# Side-chain substitutions in a minibinder against a PadR family regulator

The starting design was a helical minibinder of 77 residues, modelled with its first and fourth helices against a PadR family transcriptional regulator from Bacillaceae. The structures and binding effects described here were all computed, and experiments might tell a different story.

Target sequence: MNSVIENLLETRKHLIDEIKSLTHEEFNRKPGSDQWSVAEVCHHLVILETRTAMLIQHLVKQPDHKKVEPKPIYLATDRSKKFNAPESAQPSGEPFEVKQMLEMLTDARDGLMKVLESIDNKNVLSEKSAAHPVFGELPLSQWVELIDLHEQRHIEQIKEIKQLVL

Starting binder: SEKSLAYFMVKRVFKLEYGDLFDDFVEYLEEKGLDKKELSYDELKKEVMEFFKENYDFDEDELYHVKVILDAAALFF

Modelled complex:
Amino acid sequence: MNSVIENLLETRKHLIDEIKSLTHEEFNRKPGSDQWSVAEVCHHLVILETRTAMLIQHLVKQPDHKKVEPKPIYLATDRSKKFNAPESAQPSGEPFEVKQMLEMLTDARDGLMKVLESIDNKNVLSEKSAAHPVFGELPLSQWVELIDLHEQRHIEQIKEIKQLVL
Amino acid sequence: SEKSLAYFMVKRVFKLEYGDLFDDFVEYLEEKGLDKKELSYDELKKEVMEFFKENYDFDEDELYHVKVILDAAALFF
């Protein structure tokens, strides 16, 4: 758990470094009509982290379930074929300010950390699982690891968008 | 398509969590005339929630369980 938290913190530093100096226009410019802006990628990360924290908070309160084997989640970082991610949370049609998004990212991370800190025995995270549409049943510990891996993948996407809009 | 992906994701998660009830859910969609429409993930989630509420009398805690499972699963792009 401590190494995952260290990874989350390091990855977040890289994300902030990629976005903090963008102008409002650069942050919100879509490279194409079916492609996300940097702002929309960041908003997706906020939503994912928030919903994953809610899942963990809910499931650690439930009766214990059988352990499941860890899955090869490192395969989720493969960027070889992904350019246009479909989106379940629609852009509101309203842009985000960079400062606003930095606050939203911070708030989501604080929420996750409070959930993790509330867990007295961290072994619970490896003893409970939730269904993942690609990997099947995943231990909650791997749901936490996925937050970091998914953010790393989206940092690469942000770098690609920046090359198109800057 | 993204809506074909949405259906695949809901189907996979539904079958992992609620096993044999998926065929009943498909029949539920057919009865509402939704089986041939391309629904978004959020639209499918809403129909799953209503299916369990109407046909299995799920209470607020049980519906919350369904919600958090599907909400977490939605975001793997």

The binder's first helix lay along the target's Ala131 to Glu137 stretch. Its fourth helix ran past the target's helical residues Leu48, Arg51, Leu55 and His58, and ended in a short tail of two phenylalanines. Each mutant was made from the best design so far and compared with it. Every substitution was in the binder.

## Glu17Lys, Leu75Tyr and Phe77Ala

The binder's Glu17 hydrogen-bonded to the backbone of target Ala131, near the like-charged Glu137. Leu75 rested on target His44, Ile47 and Leu48, and Phe77 on Ala85 and Pro86. Replacing all three was predicted to destabilize the complex greatly, leaving no reliable binding arrangement. Any relief of charge repulsion from lysine may have been outweighed by a bulky tyrosine or the lost phenyl ring.

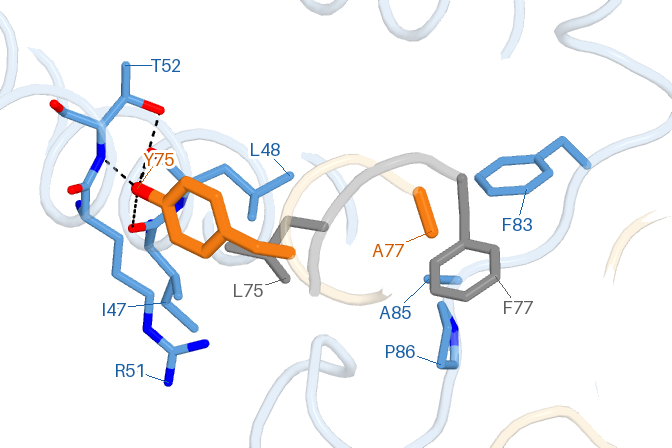
Leu75Tyr and Phe77Ala near target Leu48, Arg51 and Pro86, with old side chains gray, new ones orange and target residues blue. In every panel, a dashed line is a polar contact in that particular model; a bond that most other predictions lack is treated as absent in the text.

## Leu16Asn and Asp42His

Leu16, in the first helix, covered target Ala131 and Gly136, while Asp42, in the third, grazed target Ser88. A large destabilization was predicted, and the binder's position became uncertain. Asparagine's amide probably made a poor cover for these small residues, although the histidine could also have contributed.

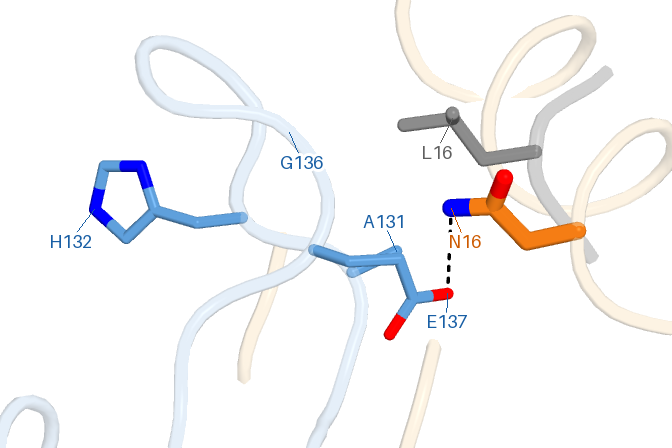
Leu16Asn beside target Ala131, Gly136 and Glu137.

## Ala73Thr and Leu75Ser

In the fourth helix, Ala73 touched target Pro133, and Leu75 lay by target Ile47 and Leu48. This mutant was predicted to be far less stable in complex, with no dependable placement. Both substitutions brought hydroxyl groups to nonpolar contacts, where shedding water may have gone unrewarded.

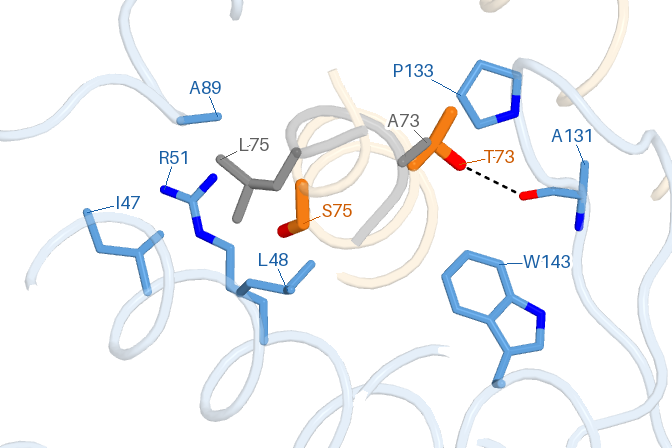
Ala73Thr and Leu75Ser with target Leu48, Pro133 and Trp143.

## Leu75Trp and Phe76Ser

Next to Leu75 and its contact with target Leu48, the binder's Phe76 nestled against target His132, Pro133 and Trp143. The pair was predicted to destabilize the complex severely, and no convincing fit emerged. Serine could hardly have replaced the aromatic ring, and tryptophan one position earlier may have lacked room.

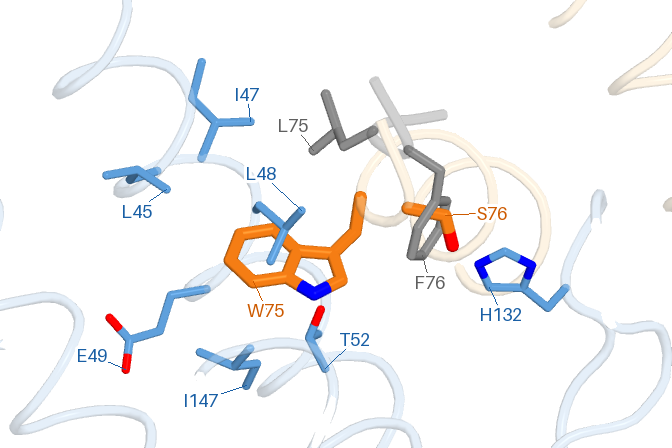
Leu75Trp and Phe76Ser, overlaid on the earlier design's pose, near target Ile47, Leu48 and His132.

## Tyr64Gln and Val68Phe

The binder's Tyr64 and Val68 both leaned on target His58, and Val68 also met Leu55. The predicted complex was greatly destabilized, its geometry unresolved. Phenylalanine may have been too large for the space between the helices, though its effect was not separated from the loss of tyrosine.

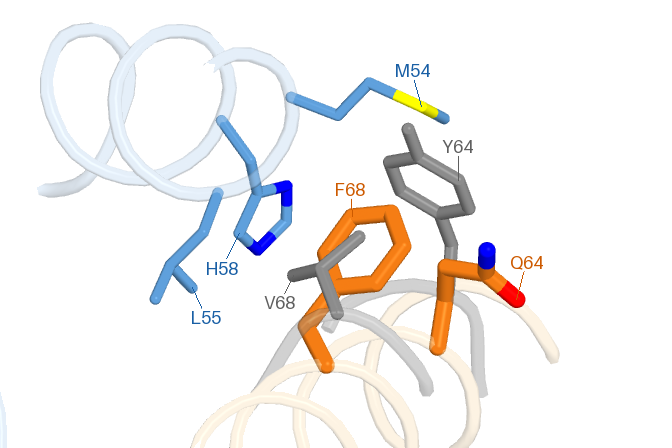
Tyr64Gln and Val68Phe facing target Met54, Leu55 and His58.

## Val13Gln, Ile69Tyr and Ala74Glu

Val13 sat against target Pro133. Ile69 only brushed target Leu55, as Ala74 did Arg51 and Ser88. Together the substitutions were predicted to destabilize the complex. Glutamate might have paired with the target's arginine, but there was no trustworthy arrangement in which to check. A polar glutamine against proline was one plausible cost.

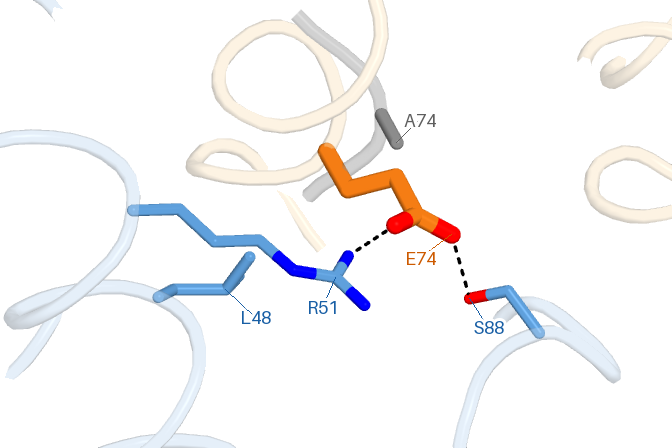
Ala74Glu near target Leu48, Arg51 and Ser88.

## His65Tyr, Leu75Trp and Phe76Met

The binder's His65 hydrogen-bonded to target His58, while Leu75 and Phe76 met the target around Leu48 and Trp143, respectively. Predicted stability fell sharply, and the binder could not be placed with confidence. Methionine kept position 76 hydrophobic but lacked a flat ring; crowding at 75 or a disrupted histidine bond could equally have mattered.

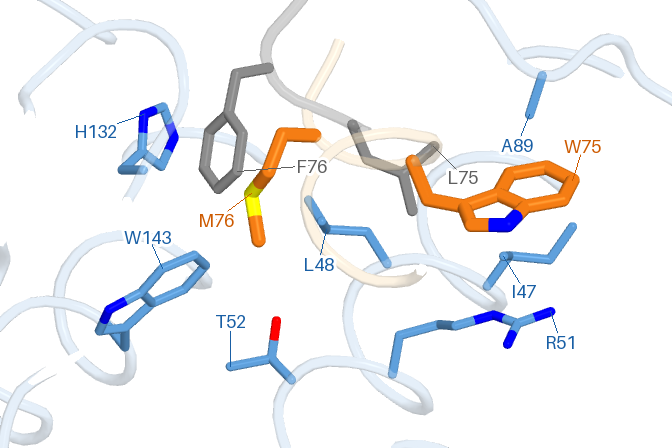
Leu75Trp and Phe76Met among target Leu48, His132 and Trp143.

## Met9Gly and Ala73Met

The binder's Met9 and Ala73 approached target Pro133 from different helices. This mutant was predicted to destabilize the complex, and how it docked was unclear. Glycine removes a side chain and tends to loosen helices, while methionine may have overfilled the alanine's space.

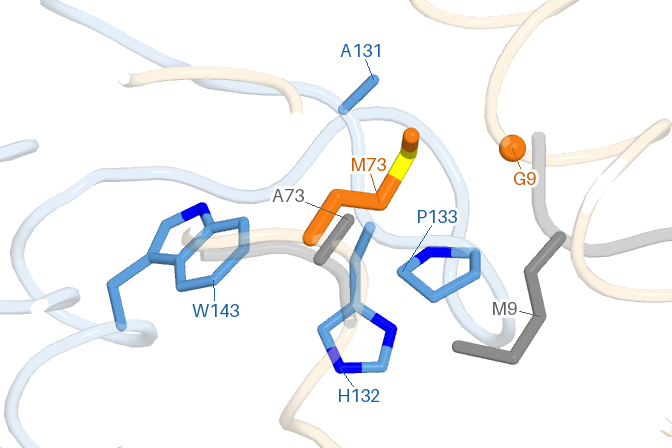
Met9Gly and Ala73Met around target His132, Pro133 and Trp143.

## Phe77Ile

The terminal Phe77 lay on target Ala85 and Pro86, its backbone hydrogen-bonded to target His150, Arg153 and His154. Isoleucine here was predicted to stabilize the complex, and this mutant became the best design so far.

Ile77 settled against target Phe83, Asn84 and Ala85. The terminal hydrogen bonds disappeared, as did one from the binder's Arg12 to the backbone of target Pro133. The gain despite these losses suggested that a compact hydrophobic side chain let the tail sit more comfortably.

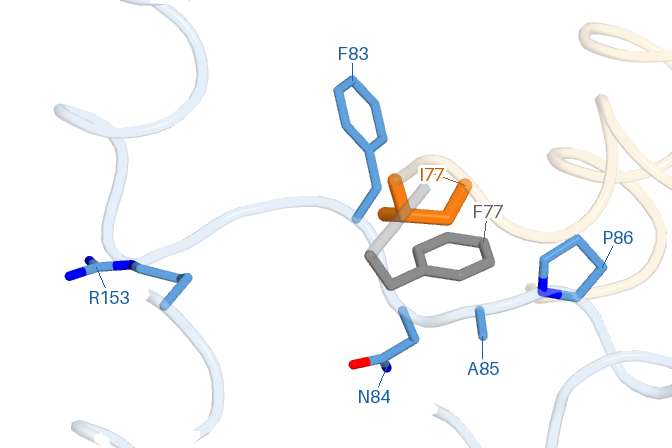
Phe77Ile with target Phe83, Asn84, Ala85 and Arg153.

## Val68Ile, Leu75Ala and Phe76Trp

With Ile77 in place, Val68 touched target Leu55 and His58; Leu75 touched Ile47, Leu48, Arg51 and Ala89; and Phe76 touched His132, Trp143 and Leu146. The three substitutions were predicted to stabilize the complex further and were carried forward.

Ile68 additionally reached target Met54. Ala75 kept only Leu48, while Trp76 extended its predecessor's reach to Leu48 and His150. The binder's Arg12 also hydrogen-bonded to the backbone of target Pro133 and Val134. Shrinking position 75 may have made room for the larger ring beside it, but no substitution could be credited alone.

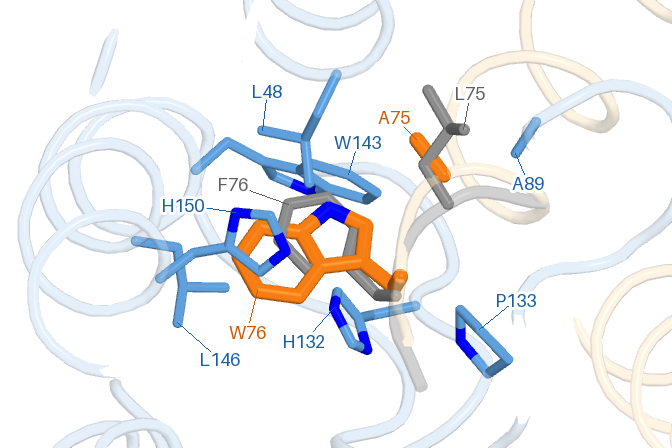
Leu75Ala and Phe76Trp among target Leu48, His132, Trp143, Leu146 and His150.

## Val13Leu, Ile68Leu and Ile69Glu

Val13 contacted target Pro133, Ile68 spanned target Met54, Leu55 and His58, and Ile69 skimmed Leu55. The prediction was a strongly destabilized complex without a well-defined arrangement. Leucine branches farther from the backbone than valine or isoleucine, so it may have fitted poorly despite similar chemistry. Glutamate also introduced charge near a hydrophobic target residue.

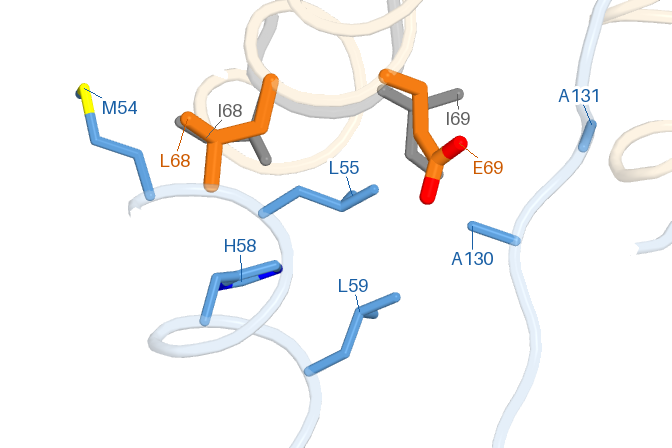
Ile68Leu and Ile69Glu, overlaid on the earlier design's pose, by target Met54, Leu55 and His58.

## Lys45Leu and Glu50Lys

Lys45 and Glu50, in the binder's third helix, had no lasting contact with the target. Changing both was predicted to stabilize the complex, and the mutant became the best design so far.

Neither new residue engaged the target, and some contacts elsewhere vanished, including the bond from binder Arg12 to target Val134. The contacts did not explain the gain; an effect on the binder's own fold or charge was possible.

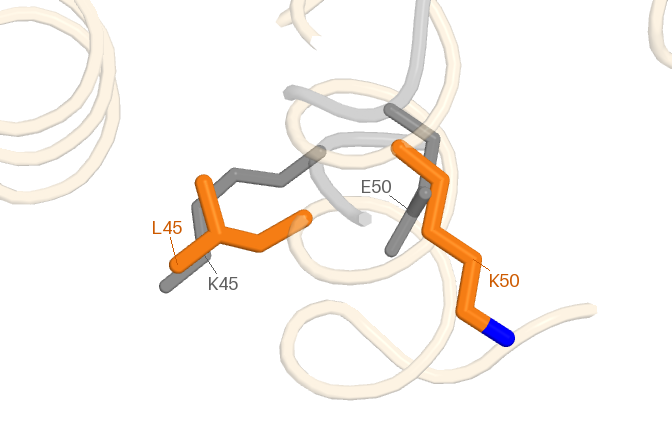
Lys45Leu and Glu50Lys, with no target residue close enough to be drawn.

## Lys3Arg and Tyr64Arg

Lys3, near the binder's N-terminus, stayed clear of the target, while Tyr64 rested on target His58. Predicted stability was essentially unchanged, and the substitutions were not kept. Neither arginine held on to the target, and binder Ile68 lost touch with target Met54. The tyrosine's contact therefore seemed dispensable in this design.

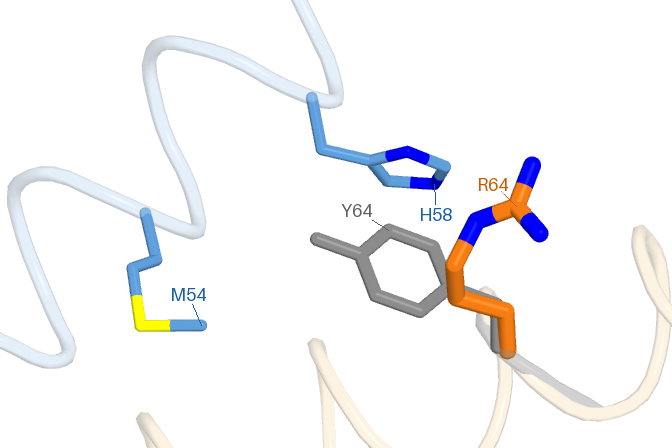
Tyr64Arg near target Met54 and His58.

## Glu2Asp and Phe22Tyr

At this stage neither Glu2, in the opening loop, nor Phe22, in the second helix, consistently touched the target. The mutant was predicted to leave the complex about as stable as before and was set aside. Tyr22 remained uninvolved. Asp2 met target Glu87, and binder Glu17 gained a hydrogen bond to the backbone of target Ala131. Repulsion between aspartate and glutamate may have offset the added contact.

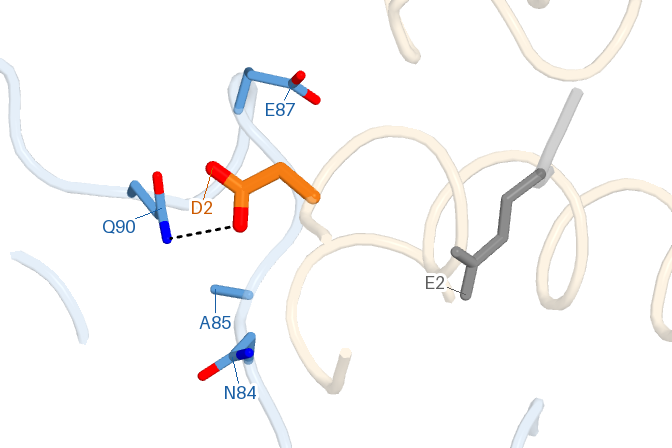
Glu2Asp near target Asn84 and Glu87, with the old binder overlaid on the new pose.

## Leu16Ala, Asp71Leu and Trp76Val

Leu16 covered target Ala131 and Gly136. Asp71 lay against target Arg51, with a backbone hydrogen bond to it, and Trp76 contacted target Leu48, His132, Leu146 and His150. These substitutions were predicted to destabilize the complex greatly.

Ala16 made only glancing contacts. Leu71 still touched the arginine, but without the hydrogen bond or a complementary charge. Val76 met target His132, Pro133 and Trp143, giving up Leu48, Leu146 and His150. New contacts from the binder's Tyr41 and Asp42 apparently could not compensate for these combined losses.

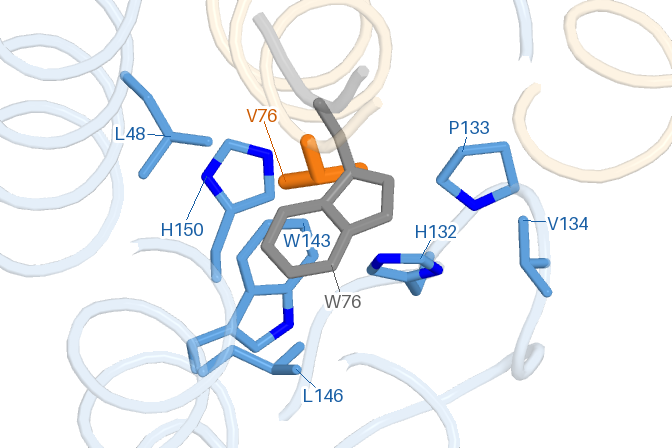
Trp76Val among target Leu48, His132, Trp143, Leu146 and His150.

## Ala74Gly

Ala74, late in the fourth helix, only grazed target Arg51. Removing its methyl group was predicted to destabilize the complex. Gly74 brushed target Pro86 and Ala89, and binder Arg12 regained its bond to target Val134. With so little contact at stake, the likelier cause was glycine's flexibility loosening the helix just before Trp76.

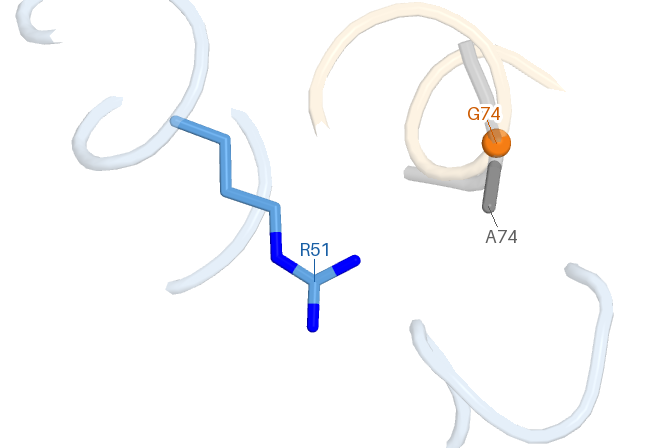
Ala74Gly beside target Arg51.

## Ala73Glu and Ala74Leu

Ala73 sat against target Pro133, with Ala74 just within reach of target Arg51. A large destabilization was predicted, and no credible docking remained. Like threonine and methionine before it, glutamate may have been too big for position 73, although each was tested alongside another substitution.

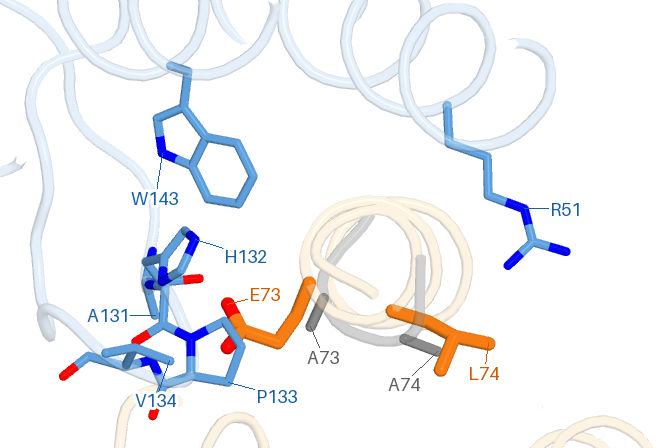
Ala73Glu and Ala74Leu, overlaid on the earlier design's pose, near target Arg51, Pro133 and Trp143.

## The best design and what this target wants

The overall best design carried Lys45Leu, Glu50Lys, Val68Ile, Leu75Ala, Phe76Trp and Phe77Ile. Its complex was predicted to be far more stable than the starting one, with a confidently modelled interface.

Final binder: SEKSLAYFMVKRVFKLEYGDLFDDFVEYLEEKGLDKKELSYDELLKEVMKFFKENYDFDEDELYHVKIILDAAAAWI

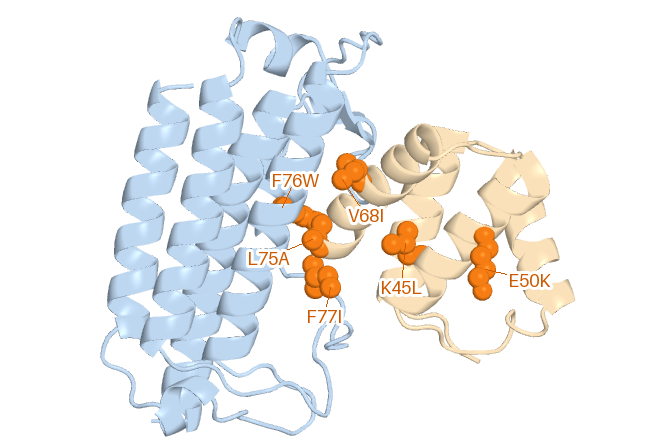
The whole final complex, with the target pale blue, the binder pale orange and side chains that differ from the start as orange spheres.

The predictions favored a large aromatic at binder position 76, reaching target Leu48, His132, Leu146 and His150, together with alanine at 75 and isoleucine at 68 against target Met54, Leu55 and His58. Isoleucine was preferred to phenylalanine at 77, though it had no persistent target contact in the final model. Leucine at 45 with lysine at 50 helped from outside the interface.

The favored design also kept Ala72 against target Leu55 and Trp143, Ala73 against Pro133, and helix-friendly Ala74. Its Met9, Val13 and Leu16 provided nonpolar cover for the target's Ala131 to Gly136 stretch. Polar contacts came from binder Arg12, His65 and Asp71 to target Pro133, His58 and Arg51, respectively.

The predictions argued against glycine at 74. More tentatively, because those substitutions came in groups, they disfavored larger residues at 73, aromatics or serine at 75, nonaromatic residues at 76, leucine or phenylalanine at 68, and small or polar replacements for Leu16.